# Side-chain changes in a minibinder against electron transfer flavoprotein subunit beta

The surface covered by the binder on electron transfer flavoprotein subunit beta from Acetobacteraceae comprised a largely nonpolar helix near the C terminus, a second helix bearing tyrosine and glutamate, and an exposed strand edge. All structures and binding effects were computed rather than measured.

Target sequence: MRGVVLLSGGIDPVSGRPAVPRGEVAAIGLALSAGGAVGGLHVGEGSVAQRQAGGYGLERVDCLRGGGDAVAILAAHLSAPPPDLVLAGSRACGGEDSGMLPYLLAERLGWPLLAGVMAIGAVADGWLSVTIGLPLGARQEARIRLPCILCAHDAAPAPPFVFDRARRVVVRTVDVSDAPPVPVVEGVERPYRARPRLIGSAGPGGGGTVLENPEPAEAARVLLAHLRALGMLGSSEGASIDA

Starting binder sequence: SEREEEILKELEEFFKNFKEMEKQIEVPSEDPKFKGKMVKLGQNNKVGRENLGEELIVHLKRLLQ

Computed backbone of the complex, before any changes:
């Protein structure tokens, strides 16, 4: 089994220096526990953070240097050949934009994703067993088809730091050509100036009155109508009741 | 409008893709009658609802920017 750990190259808020975020340390631990070959992957210039990742047990880290969108760069790299498993830190780690990266990557690659992973179990018939941490300390087992993306739970066990490993890690810069432009959603590209009030009408546990298992086309129509009613589609011709 | 039709098409594609991804995740049934039986991820499952909500938010942020 081959695993890849996504490394953001974060900054330690106490020291102000490059460091591996706690959620990514947990992701390294999960990847190592799965067995097989494990490497780190960073988009951008390398820093001491990648050597620190070596201290937690990664023997190799590739830093992809190239122009373009980081998700597109990662998707192209991870498609040839695909690993079995991609690990990332928790979705709350490294700020909101860093929390979106694993989800954007999963969408781009067409891979399933699970977050809140506490442990990795056995592989059987192309399915990986995992343990998910739920609120209030609850845990739930799940199975996920490989290849997949897993986001570590913040409370997942961290591997120890070993200075000798940090000195031995191979950090390689790979110059990649600009990733092929991924088709941008045509006709839905506008300058963002407003703060969208896209609040969880279909959010976790809150939208219990929404269609149960609707066909994709019907779900899309219902959501579009909802977005229009919220004024989120721009220059709607809806009744302007401005006095 | 033509823009709204394009948004609709993108939303339909999102739900199609999400429906296919749900087939790639299994969790234990929440129905006591089927204790221990693994079932595909679904919106009536806590993990499924969280997963859909987060992926939809990410998709909408990109789509509406």
């Amino acid at each position: 089994m081959r695993g890849v750990v996504l490394l953001s190259g974060g900054i330690d808020p106490v020291s102000g220096r490059p460091a591996v975020p706690r959620g990514e340390v947990a992701a390294i631990g999960l990847a190592l526990s799965a067995g097989g070959a494990v490497g780190g992957l960073h988009v951008g210039e390398g820093s001491v953070a990648q050597r620190q990742a070596g201290g937690y047990g990664l023997e190799r880290v590739d830093c992809l240097r190239g122009g373009g969108d980081a998700v597109a760069i990662l998707a192209a790299h991870l498609s040839a050949p695909p690993p079995d498993l991609v690990l990332a830190g928790s979705r709350a780690c490294g700020g909101e934009d860093s929390g979106m990266l694993p989800y954007l990557l999963a969408e781009r690659l067409g891979w399933p994703l699970l977050a809140g992973v506490m442990a990795i179990g056995a592989v059987a018939d192309g399915w990986l067993s995992v343990t998910i941490g739920l609120p209030l300390g609850a845990r739930q087992e799940a199975r996920i088809r490989l290849p997949c993306i897993l986001c570590a739970h913040d409370a997942a066990p961290a591997p120890p730091f070993v200075f000798d490993r940090a000195r031995r890690v191979v950090v390689r810069t790979v110059d990649v050509s600009d990733a092929p432009p991924v088709p941008v959603v045509e006709g839905v590209e506008r300058p963002y100036r407003a703060r969208p009030r896209l609040i969880g009408s279909a959010g976790p546990g809150g939208g219990g009155t929404v269609l149960e298992n609707p066909e994709p086309a019907e779900a899309a129509r219902v959501l579009l109508a909802h977005l229009r009613a919220l004024g989120m589609l721009g220059s709607s011709e809806g009744a302007s009741i401005d006095a | 409008s033509e823009r709204e039709e394009e948004i609709l098409k993108e939303l339909e594609e999102f739900f199609k893709n999400f429906k296919e991804m749900e087939k790639q995740i299994e969790v234990p049934s929440e129905d006591p009658k089927f204790k221990g039986k693994m079932v595909k991820l679904g919106q009536n499952n806590k993990v499924g609802r969280e997963n859909l909500g987060e992926e939809l938010i990410v998709h909408l942020k990109r789509l509406l920017q």

The 65-residue binder met this surface with two helices and two short strands. Below, residues numbered up to 65 belong to the binder, and higher numbers to the target. Each variant was made from, and compared with, the baseline, the best design up to that point.

1. Relative to the baseline, F14V was predicted to make a poorer binder. In helix 1, F14 had only grazed E107, whereas valine rested against it, and N17 gained a hydrogen bond there. However, the binder shifted, separating E54 and V58 from Y103 and E4 from L233. These losses may have outweighed the gains.

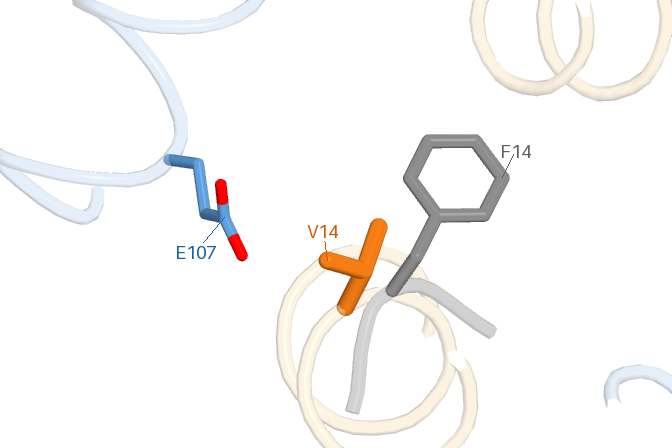
F14V beside E107, with the old side chain in gray, the new one in orange and target residues in blue. Dashes in these pictures mark polar contacts in a single prediction; the text follows the consensus of the predictions, so the two can differ.

2. F15V + Q24W + R62Q: a far worse binder in the prediction. No reliable binding mode emerged. F15 had covered P216, A219, A220 and L223, Q24 had formed a backbone hydrogen bond with R145, and R62 a salt bridge with E107. Valine offers less nonpolar surface and glutamine no charge, but the effects could not be separated.

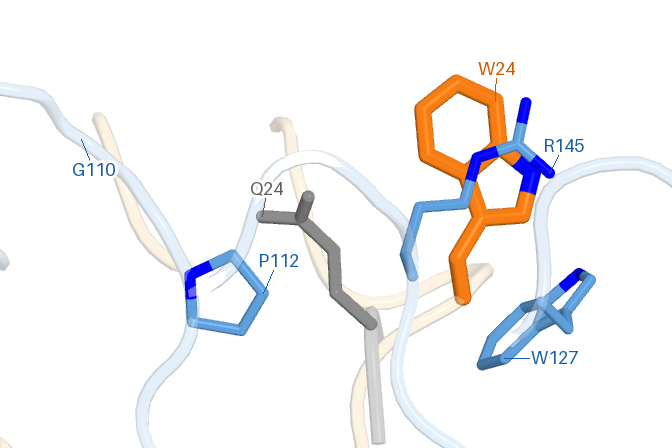
Q24W, laid onto the earlier design's pose, near G110, P112, W127 and R145.

3. With F15M + R49K + L60D, modelled binding was far looser than the baseline's. Again the binder could not be placed with confidence. In helix 2, R49 had made no lasting contact and L60 had only brushed L227. Losing the rigid F15 ring was a plausible, though unisolated, cause.

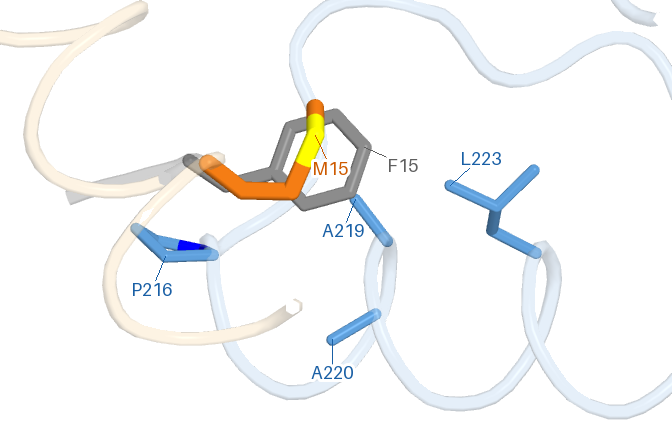
F15M near P216, A219, A220 and L223.

4. E54K + E55M + I57A was predicted to improve binding, and became the baseline. Within helix 2, K54 gave up the salt bridge to R91 but stayed against Y103, as did M55, while position 57 remained uninvolved. The binder shifted and K46 reached P135. Methionine may suit the tyrosine ring better than glutamate, although no change was tested alone.

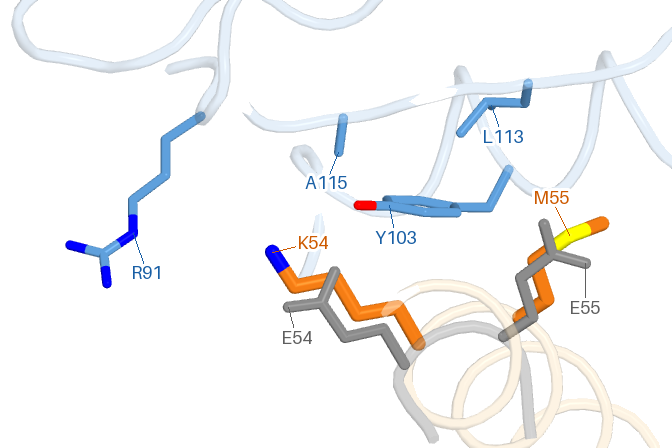
E54K and E55M near R91, Y103, L113 and A115.

5. G53A: no change in predicted binding. A faint contact between this helix 2 position and P196 disappeared, as did that between K46 and P135, suggesting that neither contributed much.

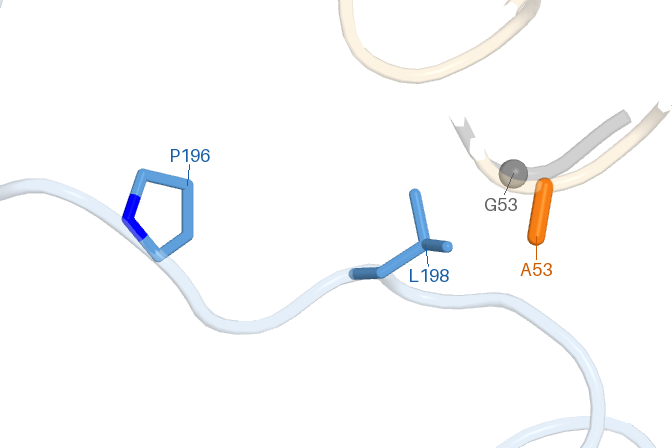
G53A near P196 and L198.

6. With E12Y + Q24S + N51I + L60D, the binder was expected to hold about as tightly as the baseline. Y12 still met P216 and A217, and S24 retained the backbone bond to R145, which requires no particular side chain. I51 exchanged a hydrogen bond to the L113 backbone for light contacts with Y103, L113 and L114. D60 lay loosely near R197, L198 and M232. Its tolerance here made it a less likely explanation for variant 3.

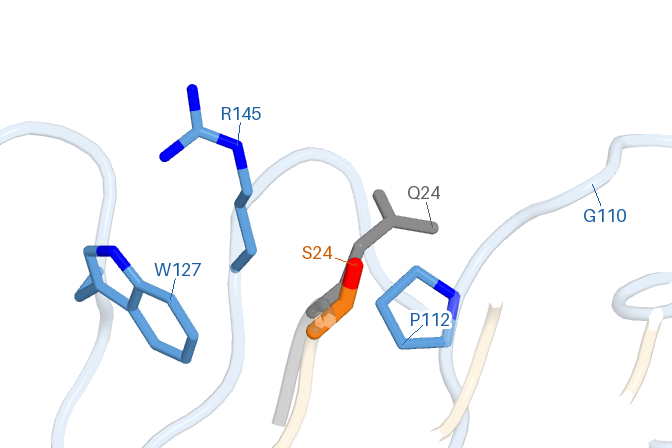
Q24S near G110, P112, W127 and R145.

7. Relative to the baseline, H59I gave an equivalent binder in the model. The helix 2 histidine had by now only skimmed E107, and isoleucine made no persistent contact, so there was probably little to lose.

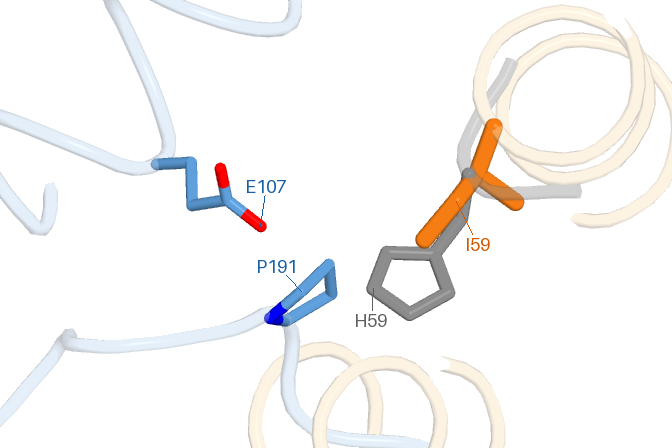
H59I near E107 and P191.

8. N44H + R49N + L52W: a worse binder, as computed. The loop residue N44 lost its hydrogen bond to E212, position 49 stayed free of the target, and W52 reached P204 as the binder shifted. The added aromatic contact may not have repaid the lost polar one.

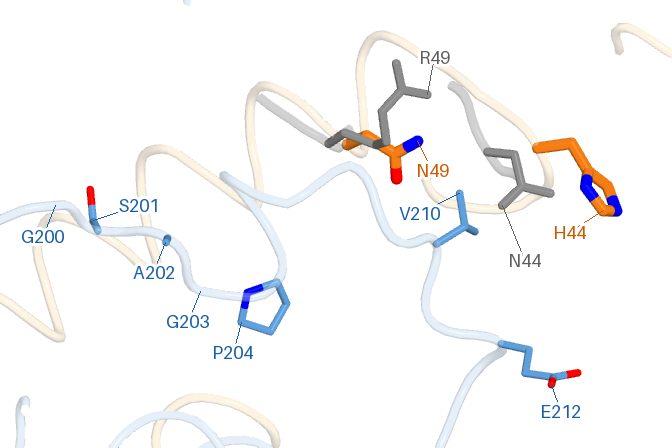
N44H and R49N near target residues G200 to P204, V210 and E212.

9. R62I left predicted binding about as tight as the baseline's. Near the end of helix 2, arginine had touched L104 and formed a salt bridge with E107, whereas isoleucine leaned on M100 and Y192. Nonpolar contact apparently could substitute for the charge pair.

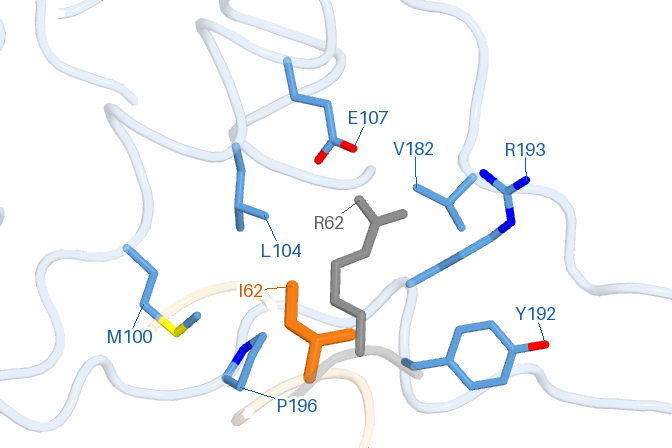
R62I near M100, L104, E107, V182, Y192, R193 and P196.

10. M21L + V27L + E30F + L64G was predicted to make a poorer binder. L21 extended its contacts from P112 to G110 and W111, L27 stayed on A142, and F30 hardly reached Q140. Glycine at 64 abandoned L227 and M232, and K61 left M100. Removing leucine, and perhaps loosening the end of helix 2, offered a likely but untested explanation.

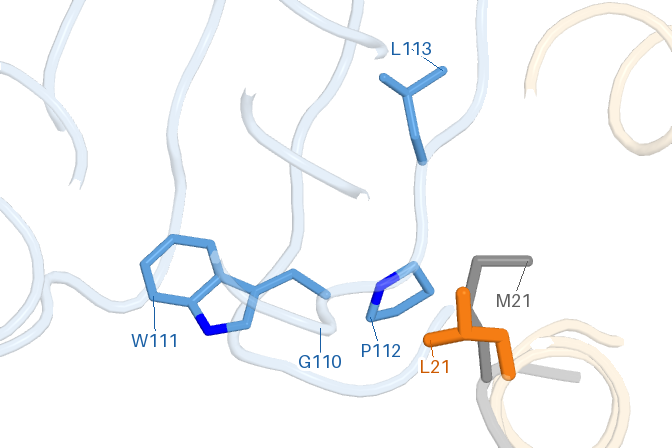
M21L near G110, W111, P112 and L113.

11. R3D + Q24A + I25F: weaker modelled binding. D3 lost marginal contacts with L233 and G234, while A24 preserved those of glutamine. In strand 1, F25 added L113 to the P112, L114 and I144 already touched by isoleucine. The contacts did not explain the decline, although the larger ring might have caused the accompanying shift.

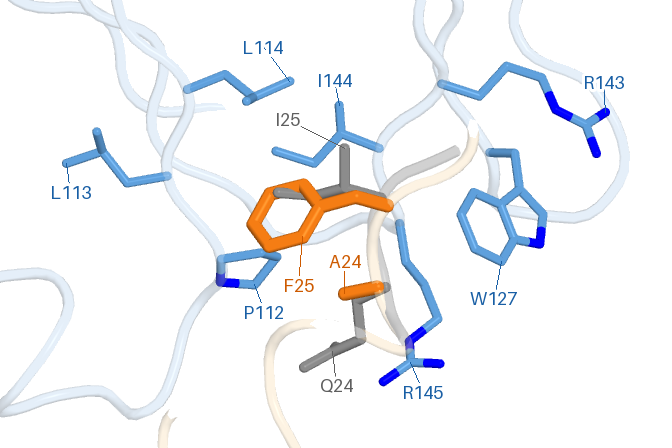
I25F and Q24A near P112, L113, L114, W127, R143, I144 and R145.

12. With E4Y + F15R + N45T, predicted binding was looser than the baseline's. The binder adopted a different pose. Y4 lacked the salt bridge to R228, R15 left the nonpolar patch and only grazed H226, and T45 lost a faint contact with Q140. A charged side chain would be expected to fit poorly where F15 had lain.

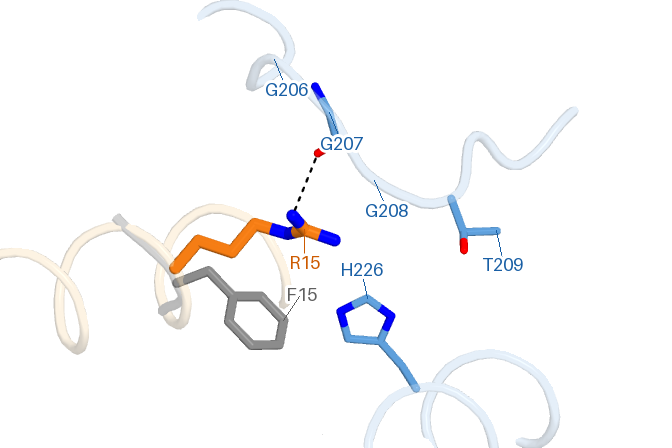
F15R, with the old binder laid onto the new pose, near G206, G207, G208, T209 and H226.

13. I7P was predicted to give an equivalent binder. Proline kept the contact with L224, and L64 replaced E4 against L233. Although proline usually disrupts helices, its position near the start of helix 1 may have limited the cost.

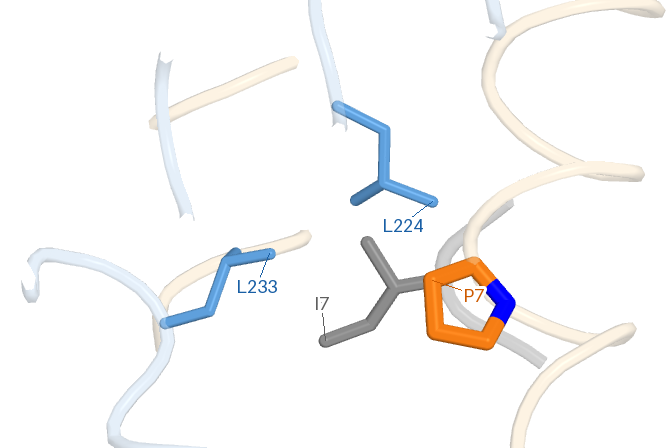
I7P near L224 and L233.

14. L8I + I25V + N44I + N45F: a far worse binder by prediction. I8 retained A220, R221 and L224, but the shorter V25 no longer reached P112. Neither new loop residue engaged the target, so the bond to E212 was lost, and R62 also parted from E107. Positions 25 and 44 had each been altered in an earlier weakened variant, which implicated both without isolating either.

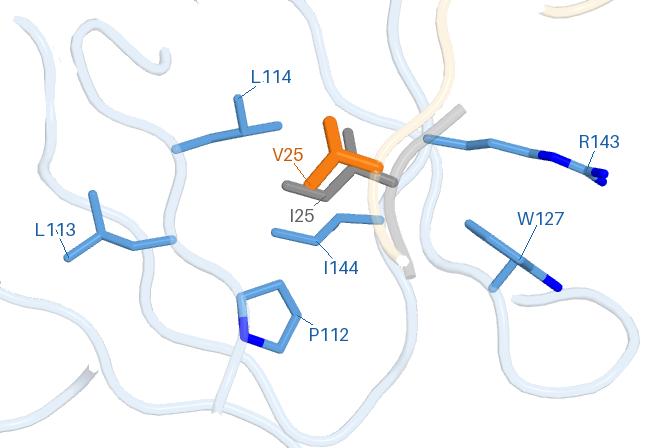
I25V near P112, L113, L114, W127, R143 and I144.

15. With L8E + E12I + K54E, computed binding remained about level with the baseline. E8 kept only L224, while I12 moved from P216 and A217 to A217 and A220, possibly covering surface that leucine had vacated. E54 still met Y103, suggesting that lysine was not essential to the gain in variant 4.

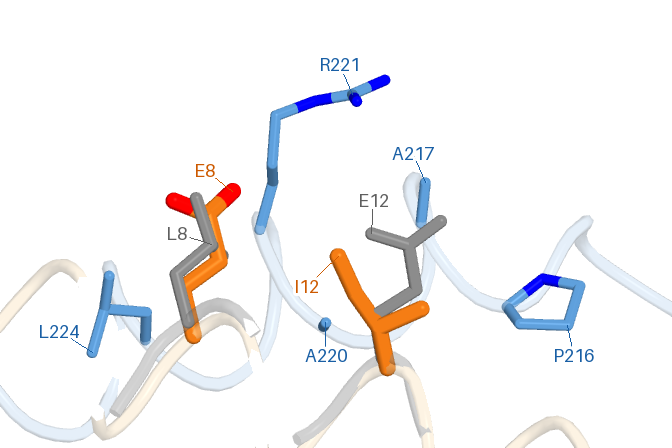
L8E and E12I near P216, A217, A220, R221 and L224.

16. Relative to the baseline, K19R + V58A + H59I + Q65N made a better binder in the model, and all four changes were carried forward. R19 preserved the salt bridge to E215 and the contact with P216. A58 kept M100 and L104 but released Y103, and N65 brushed Y192. I59 and F14 settled against E107, to which N17 formed a hydrogen bond. Since H59I alone had been neutral, the gain probably required at least one other change, perhaps through a closer fit around E107.

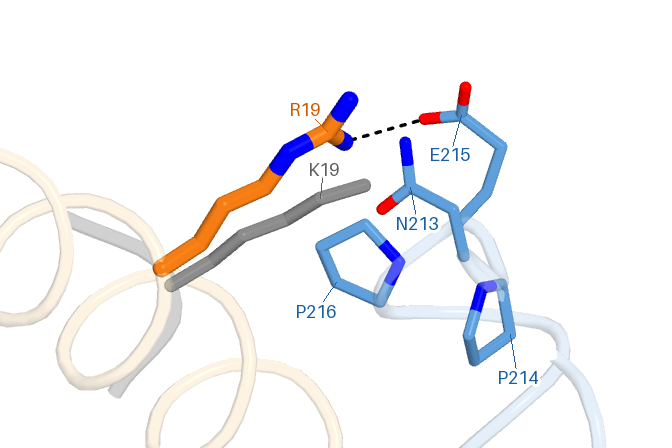
K19R near N213, P214, E215 and P216.

17. S1R + V27Y + K54L + N65L: far weaker predicted binding. R1 made no lasting contact, Y27 lay against A142, L54 remained on Y103, and L65 lost the slight contact with Y192. Elsewhere, F14 left E107 and L64 left M232, while P28 and V47 gained contacts. These modest differences did not account for so large a decline.

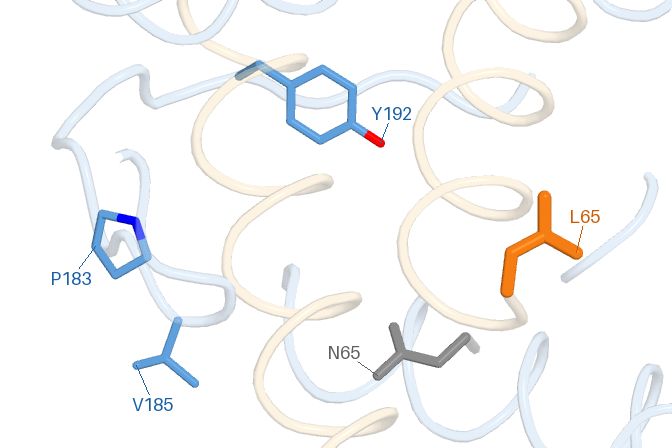
N65L near P183, V185 and Y192.

18. With N51L, the binder was predicted to hold more tightly than the baseline, and the change was kept. In helix 2, asparagine had formed a hydrogen bond to the L113 backbone, whereas leucine nestled against both Y103 and L113. Covering these side chains was apparently worth more than the polar bond. Isoleucine had touched them only lightly in variant 6, so shape may also have mattered.

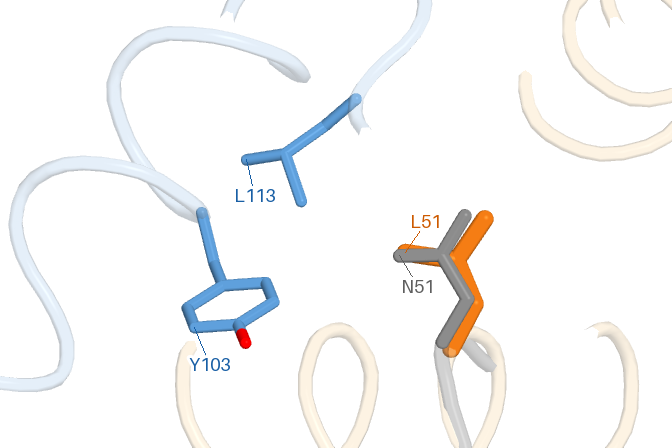
N51L beside Y103 and L113.

Variant 18 was the best design overall, with a confidently modelled interface and far better predicted binding than the start. It carried K19R + N51L + E54K + E55M + I57A + V58A + H59I + Q65N.

Final binder sequence: SEREEEILKELEEFFKNFREMEKQIEVPSEDPKFKGKMVKLGQNNKVGRELLGKMLAAILKRLLN

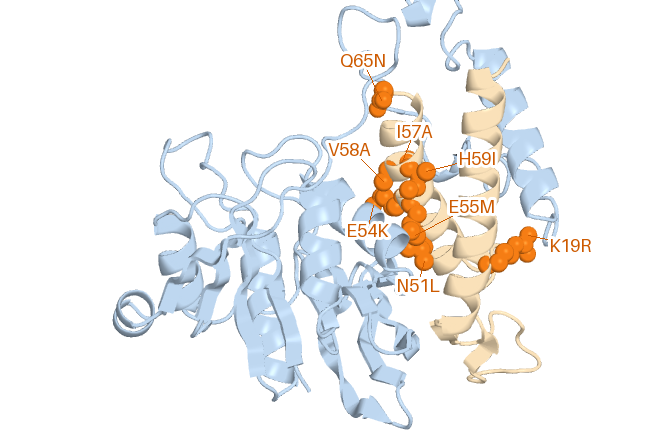
The final complex, with the target in pale blue, the binder in pale orange and side chains differing from the start as orange spheres.

Overall, the predictions favored nonpolar coverage of three target regions. Against the helix running from P216 to R228, they favored F15 flanked by L8 and L11, with E4 and R19 supplying polar contacts at either end. Beside the strand edge, they favored the medium-sized I25 against P112, L114 and I144, with backbone bonds from positions 24 and 26 to R145 and R143. Around Y103 and E107, they favored leucine at 51, the only improvement isolated to one change, together with M55, a small residue at 58 and I59. Positions 7, 53 and 62 tolerated the single changes tested. The predictions argued against F14V and, less directly because the changes came in groups, against replacing F15, resizing I25, removing the N44 hydrogen bond to E212 or reducing L64 to glycine.